Editing a minibinder against a probable archaeal thymidylate kinase

The target is a probable thymidylate kinase from Archaea: MKRGVLIVLEGIDGAGKTTHAKLLTEWLREEGYIVSLTKEPTSGEIGSLIRKQLQRRVFHPATLALLFAADRLEHAESELKPRIEAGEVIVSDRYVESSICYQAAEGVDVEWIEDINKWALNADLTILLDVDAQTAMERMGSKFKDKFEEESFLERVRKIYLERAKEKGYLVIDATPPVEDVQMKIRRIVASFMKNCENFIFKGLKVCSGDEEV

The starting minibinder: SGLSLPEAVQQAIDNLKELFPGLTDDQIAQLRQIMEDAGGLEDMNEFLERFFKFMKEEKITTQSIAQFNALMLILLNFIDAVEEAQREARQ

In silico complex, binder last:
């Protein structure tokens, strides 16, 4: 049985991740894949606690990093791993890089965030949807409690995302164009990735080829 | 304001040679032809299919996710240049 894959869309709030994850999921299903759409934080108990606490904006950023790591590990064990072993494609709206970029923007050490996430399942493909903070805020709406502070924070997060993408070799897509144009580029990447999994042997990704014994 | 098709092909070939230093001269010639032929295609997904079919037939593989991502960046930049050249040719 061929192993499935974990595909992650990353980016600051307002970059279009949710829309593109949904469109990508629908398209992959039309192409004949068994696809699960998921997101982090999850709707589980830890994920619900995170969502409640984010409304307060009173958490120490290290506390949030630990909560996200806990939610993520439970998500990987209870949902992601079983589905990938069953051959499913998973499209995730956010994953590990969201924790790194958002909590690092609040001063948490990147290496520490990586370490507390070391048992989480690795994403097979990560795509960063990039847009500047001003554009992202315009897409989300006109009403923010403190637009200058929020824009400044999102721009710090964006810069960390771009640095991480350069360091880790993640694909970066300009998400400023219309949804249809951005989605077309996402589909080109994903179609090529899926084709390569069927046609190539990746040394670290042999599970895509189905050559390894289970 | 962008690259001509021949310039885009040469740039992509130079980048592919750096990413896959074991490419033979024959493989480079065939990749160049595939990329030159892209200028006549209406659907760049067809270019990608031809490219990856060739890579599979020649057993040219990426060894890591990072190498795959670098390959995709080369191909997407090339596609952007081809599509721009096609638009300019229509004016």

Every structure and every verdict on binding here is a computed prediction, not a measurement.

Trial 1. Does changing Leu73 to Trp, in the binder's fourth helix, improve complementarity with the target? Prediction: no, binding worsens. Neither the starting design nor this variant can be placed reliably on the target, so no contacts explain the difference. The starting design remains the parent, the best design so far, on which the next edit is made.

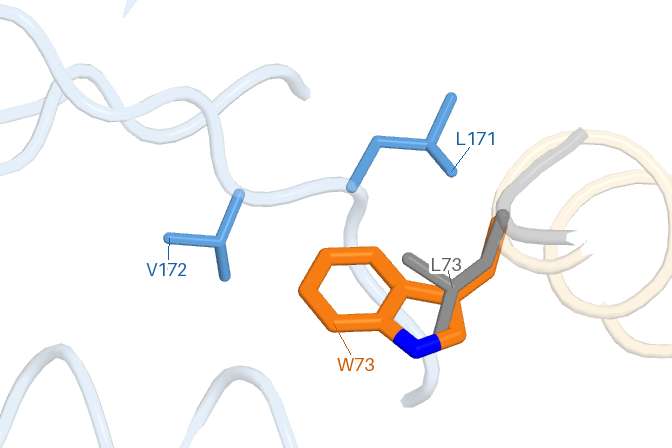
Leu73 to Trp, with the old side chain in gray, the new one in orange, and target residues Leu171 and Val172 in blue. Here and below, any dashes link polar atoms that lie close in one sampled model; the discussion ignores those that don't recur across predictions.

Trial 2. Is Glu49 to Asp, in the binder's third helix, expected to enhance or reduce affinity? Prediction: it enhances affinity. The parent has no reliable placement, but the variant does, with Asp49 forming a salt bridge to the target's Lys195. Aspartate keeps the negative charge on a shorter side chain, which may hold it more steadily against the lysine. This variant becomes the parent.

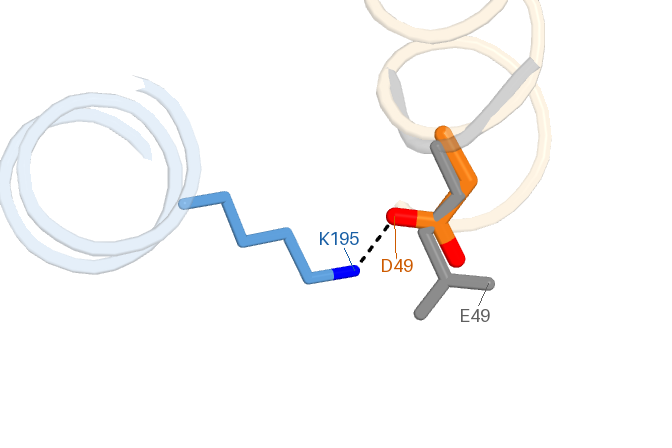
Glu49 to Asp, shown with the target's Lys195.

Trial 3. Does Leu48 to Arg, in the binder's third helix, weaken or strengthen binding? Prediction: it weakens binding greatly. Leu48 rests against the target's Arg188, whereas the variant has no dependable position on the target. Putting one positive charge beside another plausibly turns useful packing into repulsion. Leu48 stays.

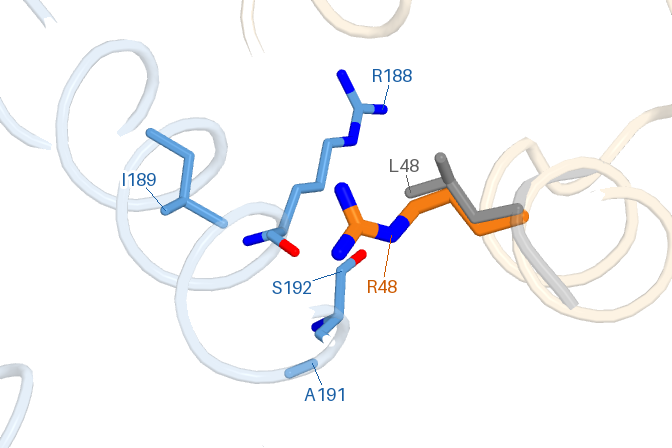
Leu48 to Arg, overlaid on the parent's pose, with target residues Arg188, Ile189, Ala191 and Ser192.

Trial 4. Does Met72 to Asp, in the binder's fourth helix, improve the fit at the interface? Prediction: no, binding is far worse. Met72 nestles among the target's Leu171, Ile189 and Ser192, and with aspartate the binder's placement becomes uncertain. This largely nonpolar patch probably offers a charged group little to replace the water it would shed. The edit is dropped.

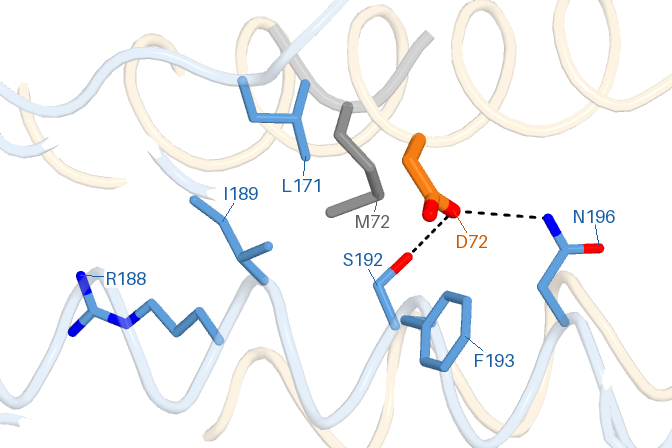
Met72 to Asp, with target residues including Leu171, Ile189 and Ser192.

Trial 5. Is Asn69 to Glu, in the binder's fourth helix, expected to be affinity-enhancing or affinity-reducing? Prediction: strongly reducing. Asn69 hydrogen-bonds to the backbone of the target's Gly169 and lies against that residue and Leu171. The variant cannot be placed with confidence. An amide can donate a hydrogen bond to a backbone carbonyl and a carboxylate cannot, which may explain the loss. Asn69 is kept.

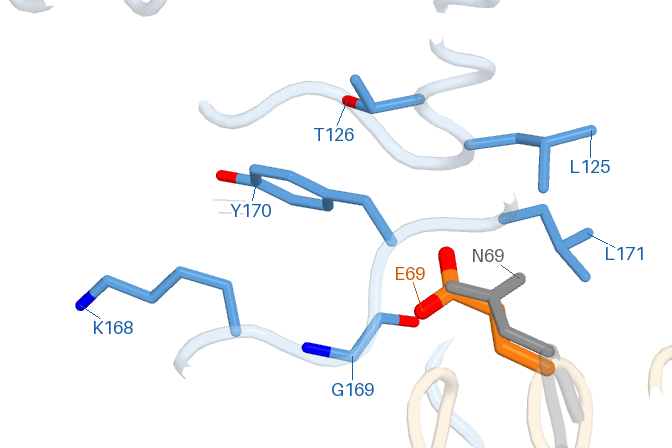
Asn69 to Glu, with target residues including Gly169, Tyr170 and Leu171.

Trial 6. Does Met44 to Trp, in the binder's third helix, weaken or strengthen binding? Prediction: it weakens binding sharply. Met44 only grazes the target's Arg188, yet with tryptophan no reliable complex emerges. So light a contact does not explain so large a loss, though the bulky ring might crowd its surroundings. The parent stands.

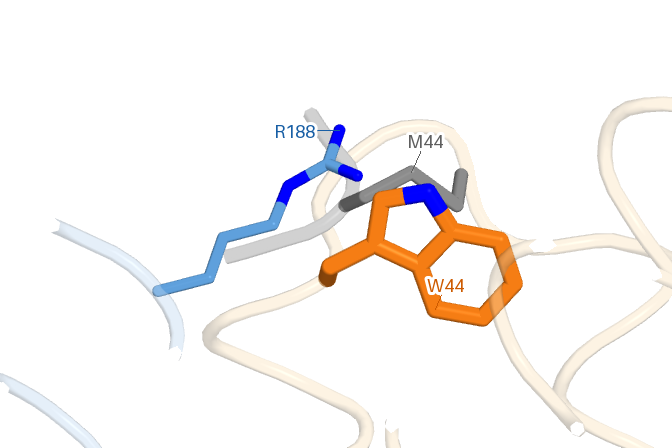
Met44 to Trp, shown with the target's Arg188.

Trial 7. Does Met72 to Phe, in the binder's fourth helix, improve complementarity? Prediction: no, binding worsens greatly. Methionine's fit against the target's Leu171, Ile189 and Ser192 gives way to an uncertain placement. Phenylalanine is also nonpolar, so shape seems to matter: a rigid ring may not settle where a flexible chain does. Met72 stays.

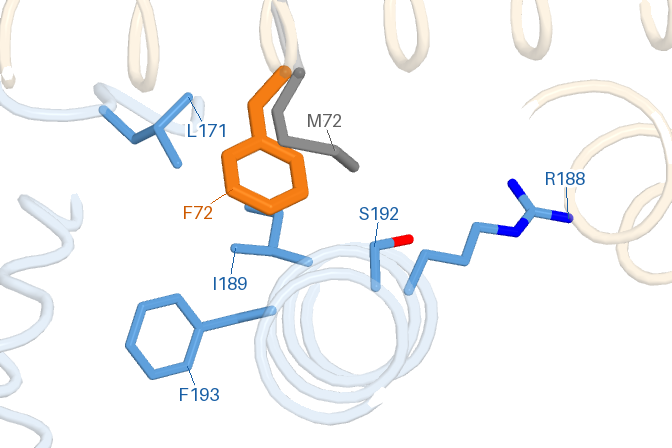
Met72 to Phe, overlaid on the parent's pose, with target residues including Leu171, Ile189 and Ser192.

Trial 8. Is Ile65 to Thr, in the binder's fourth helix, expected to enhance or reduce affinity? Prediction: neither, as affinity is about the same. Ile65 leans on the target's Asp124, which the smaller threonine only brushes. Nonpolar packing against a charged residue is perhaps worth little to begin with. The parent keeps Ile65.

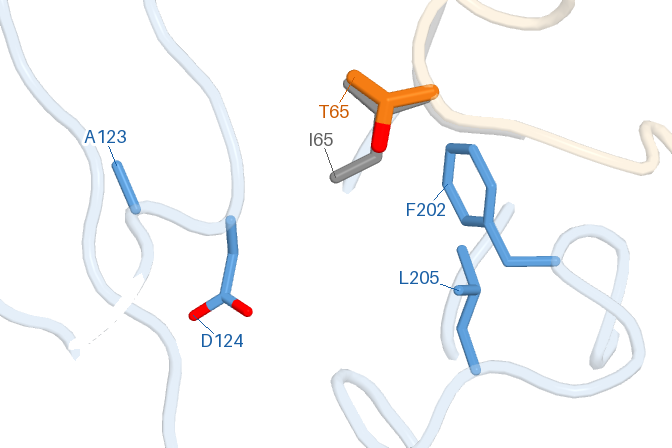
Ile65 to Thr, with target residues Ala123, Asp124, Phe202 and Leu205.

Trial 9. Does Phe68 to Asp, in the binder's fourth helix, weaken or strengthen binding? Prediction: it weakens binding severely. Phe68 sits against the target's Leu125, Ser192, Phe193 and Asn196, while the variant finds no convincing position. A small, charged side chain presumably cannot cover the leucine and phenylalanine there as an aromatic ring does. The edit is discarded.

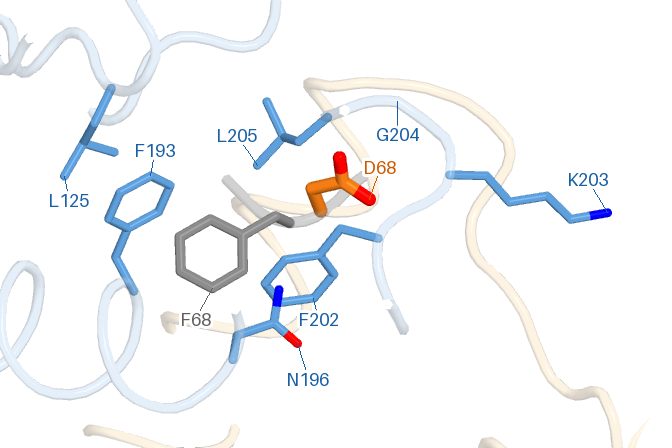
Phe68 to Asp, with target residues including Leu125, Phe193 and Asn196.

Trial 10. Do Phe52 to Pro, in the binder's third helix, and Ile60 to Val, in the following loop, together improve the fit? Prediction: no, binding is far worse. In the parent, Phe52 contacts the target's Ser192 and Ile60 has no consistent partner on the target. The variant's placement is unreliable. Proline removes the aromatic ring and tends to break helices, making it the likelier cause, but this trial cannot separate the edits. Neither is kept.

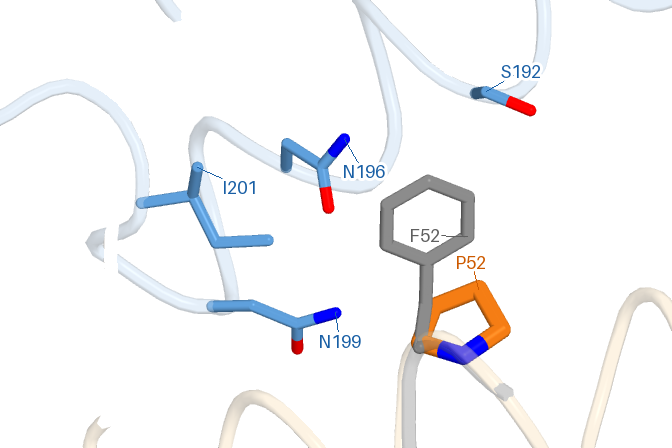
Phe52 to Pro, overlaid on the parent's pose, with target residues Ser192, Asn196, Asn199 and Ile201.

Trial 11. Is Phe68 to Leu, in the binder's fourth helix, expected to raise or lower affinity? Prediction: it lowers affinity greatly. Without the ring that reaches the target's Leu125, Ser192, Phe193 and Asn196, the complex is again uncertain. Since leucine fares poorly as aspartate does, the site appears to need the ring's size or flat shape as well as its nonpolar character. Phe68 stays.

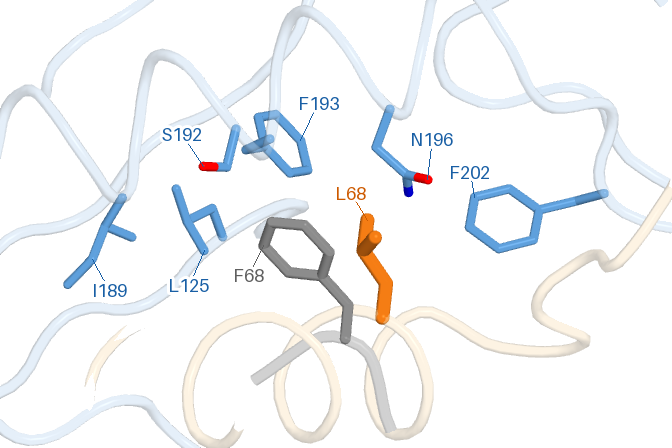
Phe68 to Leu, with target residues including Leu125, Ser192, Phe193 and Asn196.

Trial 12. Does Met72 to Gln, in the binder's fourth helix, weaken or strengthen binding? Prediction: binding is much weaker. Glutamine resembles methionine in length and flexibility, yet the variant has no trustworthy placement. Its polar amide probably suits the target's Leu171 and Ile189 less well than methionine's nonpolar tip does. The parent is unchanged.

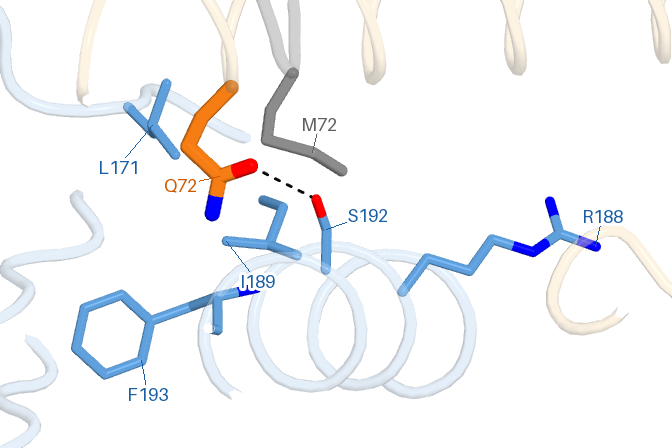
Met72 to Gln, with target residues including Leu171, Ile189 and Ser192.

Trial 13. Does Phe52 to Leu, in the binder's third helix, improve complementarity? Prediction: no, binding worsens sharply. Phe52 lies against the target's Ser192, and with leucine the binder cannot be positioned reliably. Leucine is comfortable in helices, so this single edit suggests that the ring itself matters, whether for meeting the target or for supporting the binder's fold. Phe52 is retained.

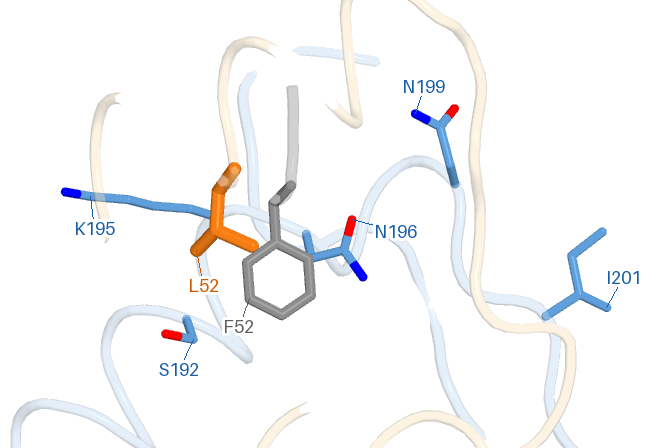
Phe52 to Leu, with target residues including Ser192, Asn196 and Ile201.

Trial 14. Is Thr61 to Tyr, in the loop between the binder's third and fourth helices, expected to be affinity-enhancing or affinity-reducing? Prediction: strongly enhancing. Thr61 contacts only the target's Phe200, while tyrosine also reaches Ile201 and Lys203. Elsewhere, the binder's Ile65 trades the target's Asp124 for Phe193, a more natural partner for a nonpolar side chain. Wider coverage of the target's loop and this shift may both contribute. The new parent carries Asp49 and Tyr61.

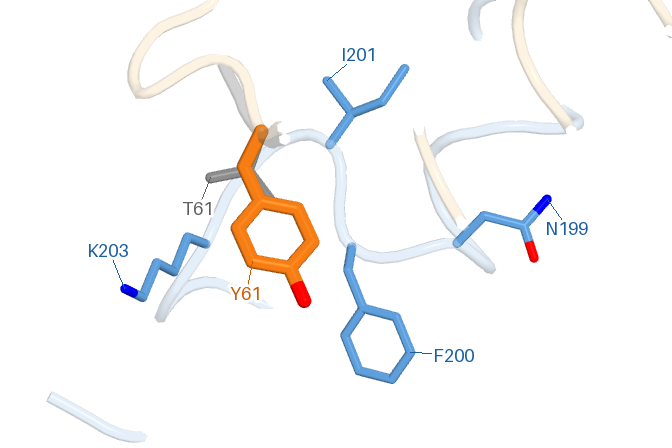
Thr61 to Tyr, with target residues Asn199, Phe200, Ile201 and Lys203.

Trial 15. Do Asp49 to Glu and Phe52 to Gln, both in the binder's third helix, weaken or strengthen binding? Prediction: together they weaken it greatly. The salt bridge to the target's Lys195 fades to a glancing contact. Phe52, which in this parent meets the target's Ser192, Asn196 and Ile201, gives way to a glutamine that hydrogen-bonds to Ser192. The binder's Tyr61 and Phe68 also lose touch with the target's Ile201 and Phe202, respectively. The new hydrogen bond apparently cannot repay these losses, though each edit's share is unknown. Both are dropped.

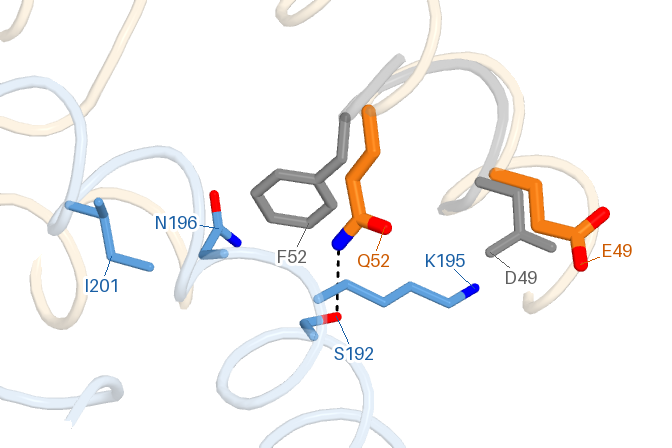
Asp49 to Glu and Phe52 to Gln, with target residues Ser192, Lys195, Asn196 and Ile201.

Trial 16. Does Met72 to Arg, in the binder's fourth helix, improve the fit? Prediction: no, binding is much worse. Methionine's packing with the target's Leu171, Ile189 and Ser192 is again replaced by an uncertain complex. Acidic, aromatic, polar and basic replacements all fare badly, suggesting that the site needs a side chain both nonpolar and pliable. Met72 stays.

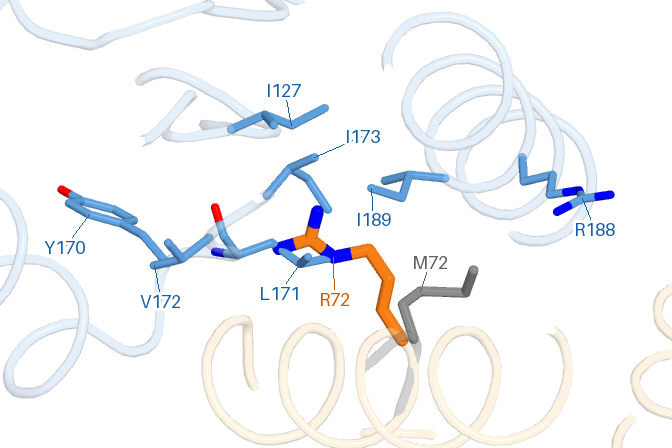
Met72 to Arg, overlaid on the parent's pose, with target residues including Leu171, Arg188 and Ile189.

Trial 17. Are Thr62 to Val, in the binder's loop, and Ala66 to Arg, in its fourth helix, expected to enhance or reduce affinity? Prediction: together they enhance it greatly. Val62 keeps threonine's backbone-to-backbone hydrogen bond with the target's Ile201 and adds nonpolar contact with Phe202. Ala66 scarcely reaches the target's Lys168 and Gly169, whereas Arg66 lies against Gly169 and hydrogen-bonds to the backbone of Lys166, Glu167 and Lys168. These residues end a target helix, where exposed carbonyls probably welcome arginine's positive, hydrogen-donating tip. Neither edit can be credited alone, and both are kept.

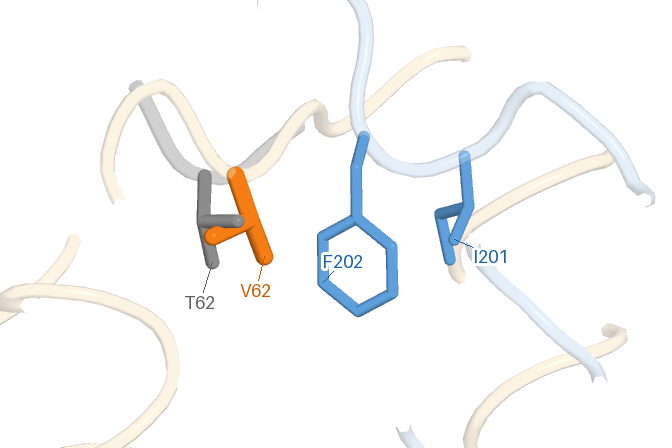
Thr62 to Val, with the target's Ile201 and Phe202.

The best design overall combines Glu49 to Asp, Thr61 to Tyr, Thr62 to Val and Ala66 to Arg. It has a confidently modelled interface and is predicted to bind far better than the starting design.

Its sequence: SGLSLPEAVQQAIDNLKELFPGLTDDQIAQLRQIMEDAGGLEDMNEFLDRFFKFMKEEKIYVQSIRQFNALMLILLNFIDAVEEAQREARQ

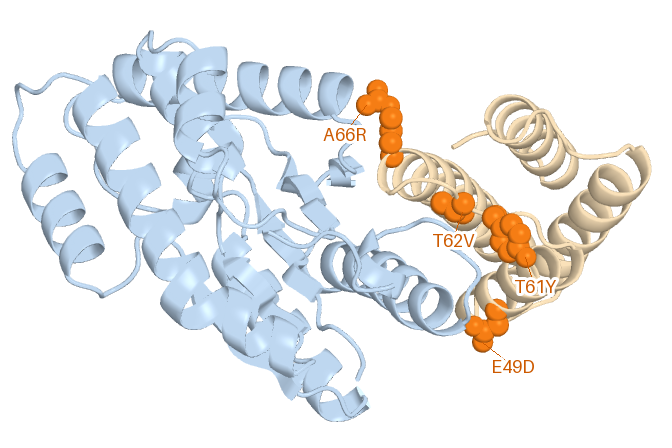
The whole final complex, with the target in pale blue, the binder in pale orange, and side chains that differ from the start as orange spheres.

What, then, does this target want from a binder? The predictions favor a closely fitted nonpolar center: a flexible methionine at binder position 72 against the target's Leu171 and Ile189, a phenylalanine at 68 against its Leu125 and Phe193, and another at 52 over its Ser192 and Asn196. In the binder's loop they favor a large aromatic, tyrosine, at 61, reaching the target's Ile201 and Lys203.

Around that center they favor well-placed polar groups on the binder: a short acid at 49 for the target's Lys195 and an amide at 69 for the backbone of its Gly169. Valine at 62 and arginine at 66 are favored as a pair, meeting the target's Phe202 and its helix end. The binder's Asp80 and Glu83 also form modelled salt bridges to the target's Lys185 and Arg188, though no trial tests them.

The predictions argue against placing charge in the nonpolar center, giving up the rings at binder positions 52 and 68, and putting a rigid ring or polar amide at 72. They also disfavor an acid at 69, tryptophan at 44, and a positive charge at 48, where leucine lies against the target's Arg188.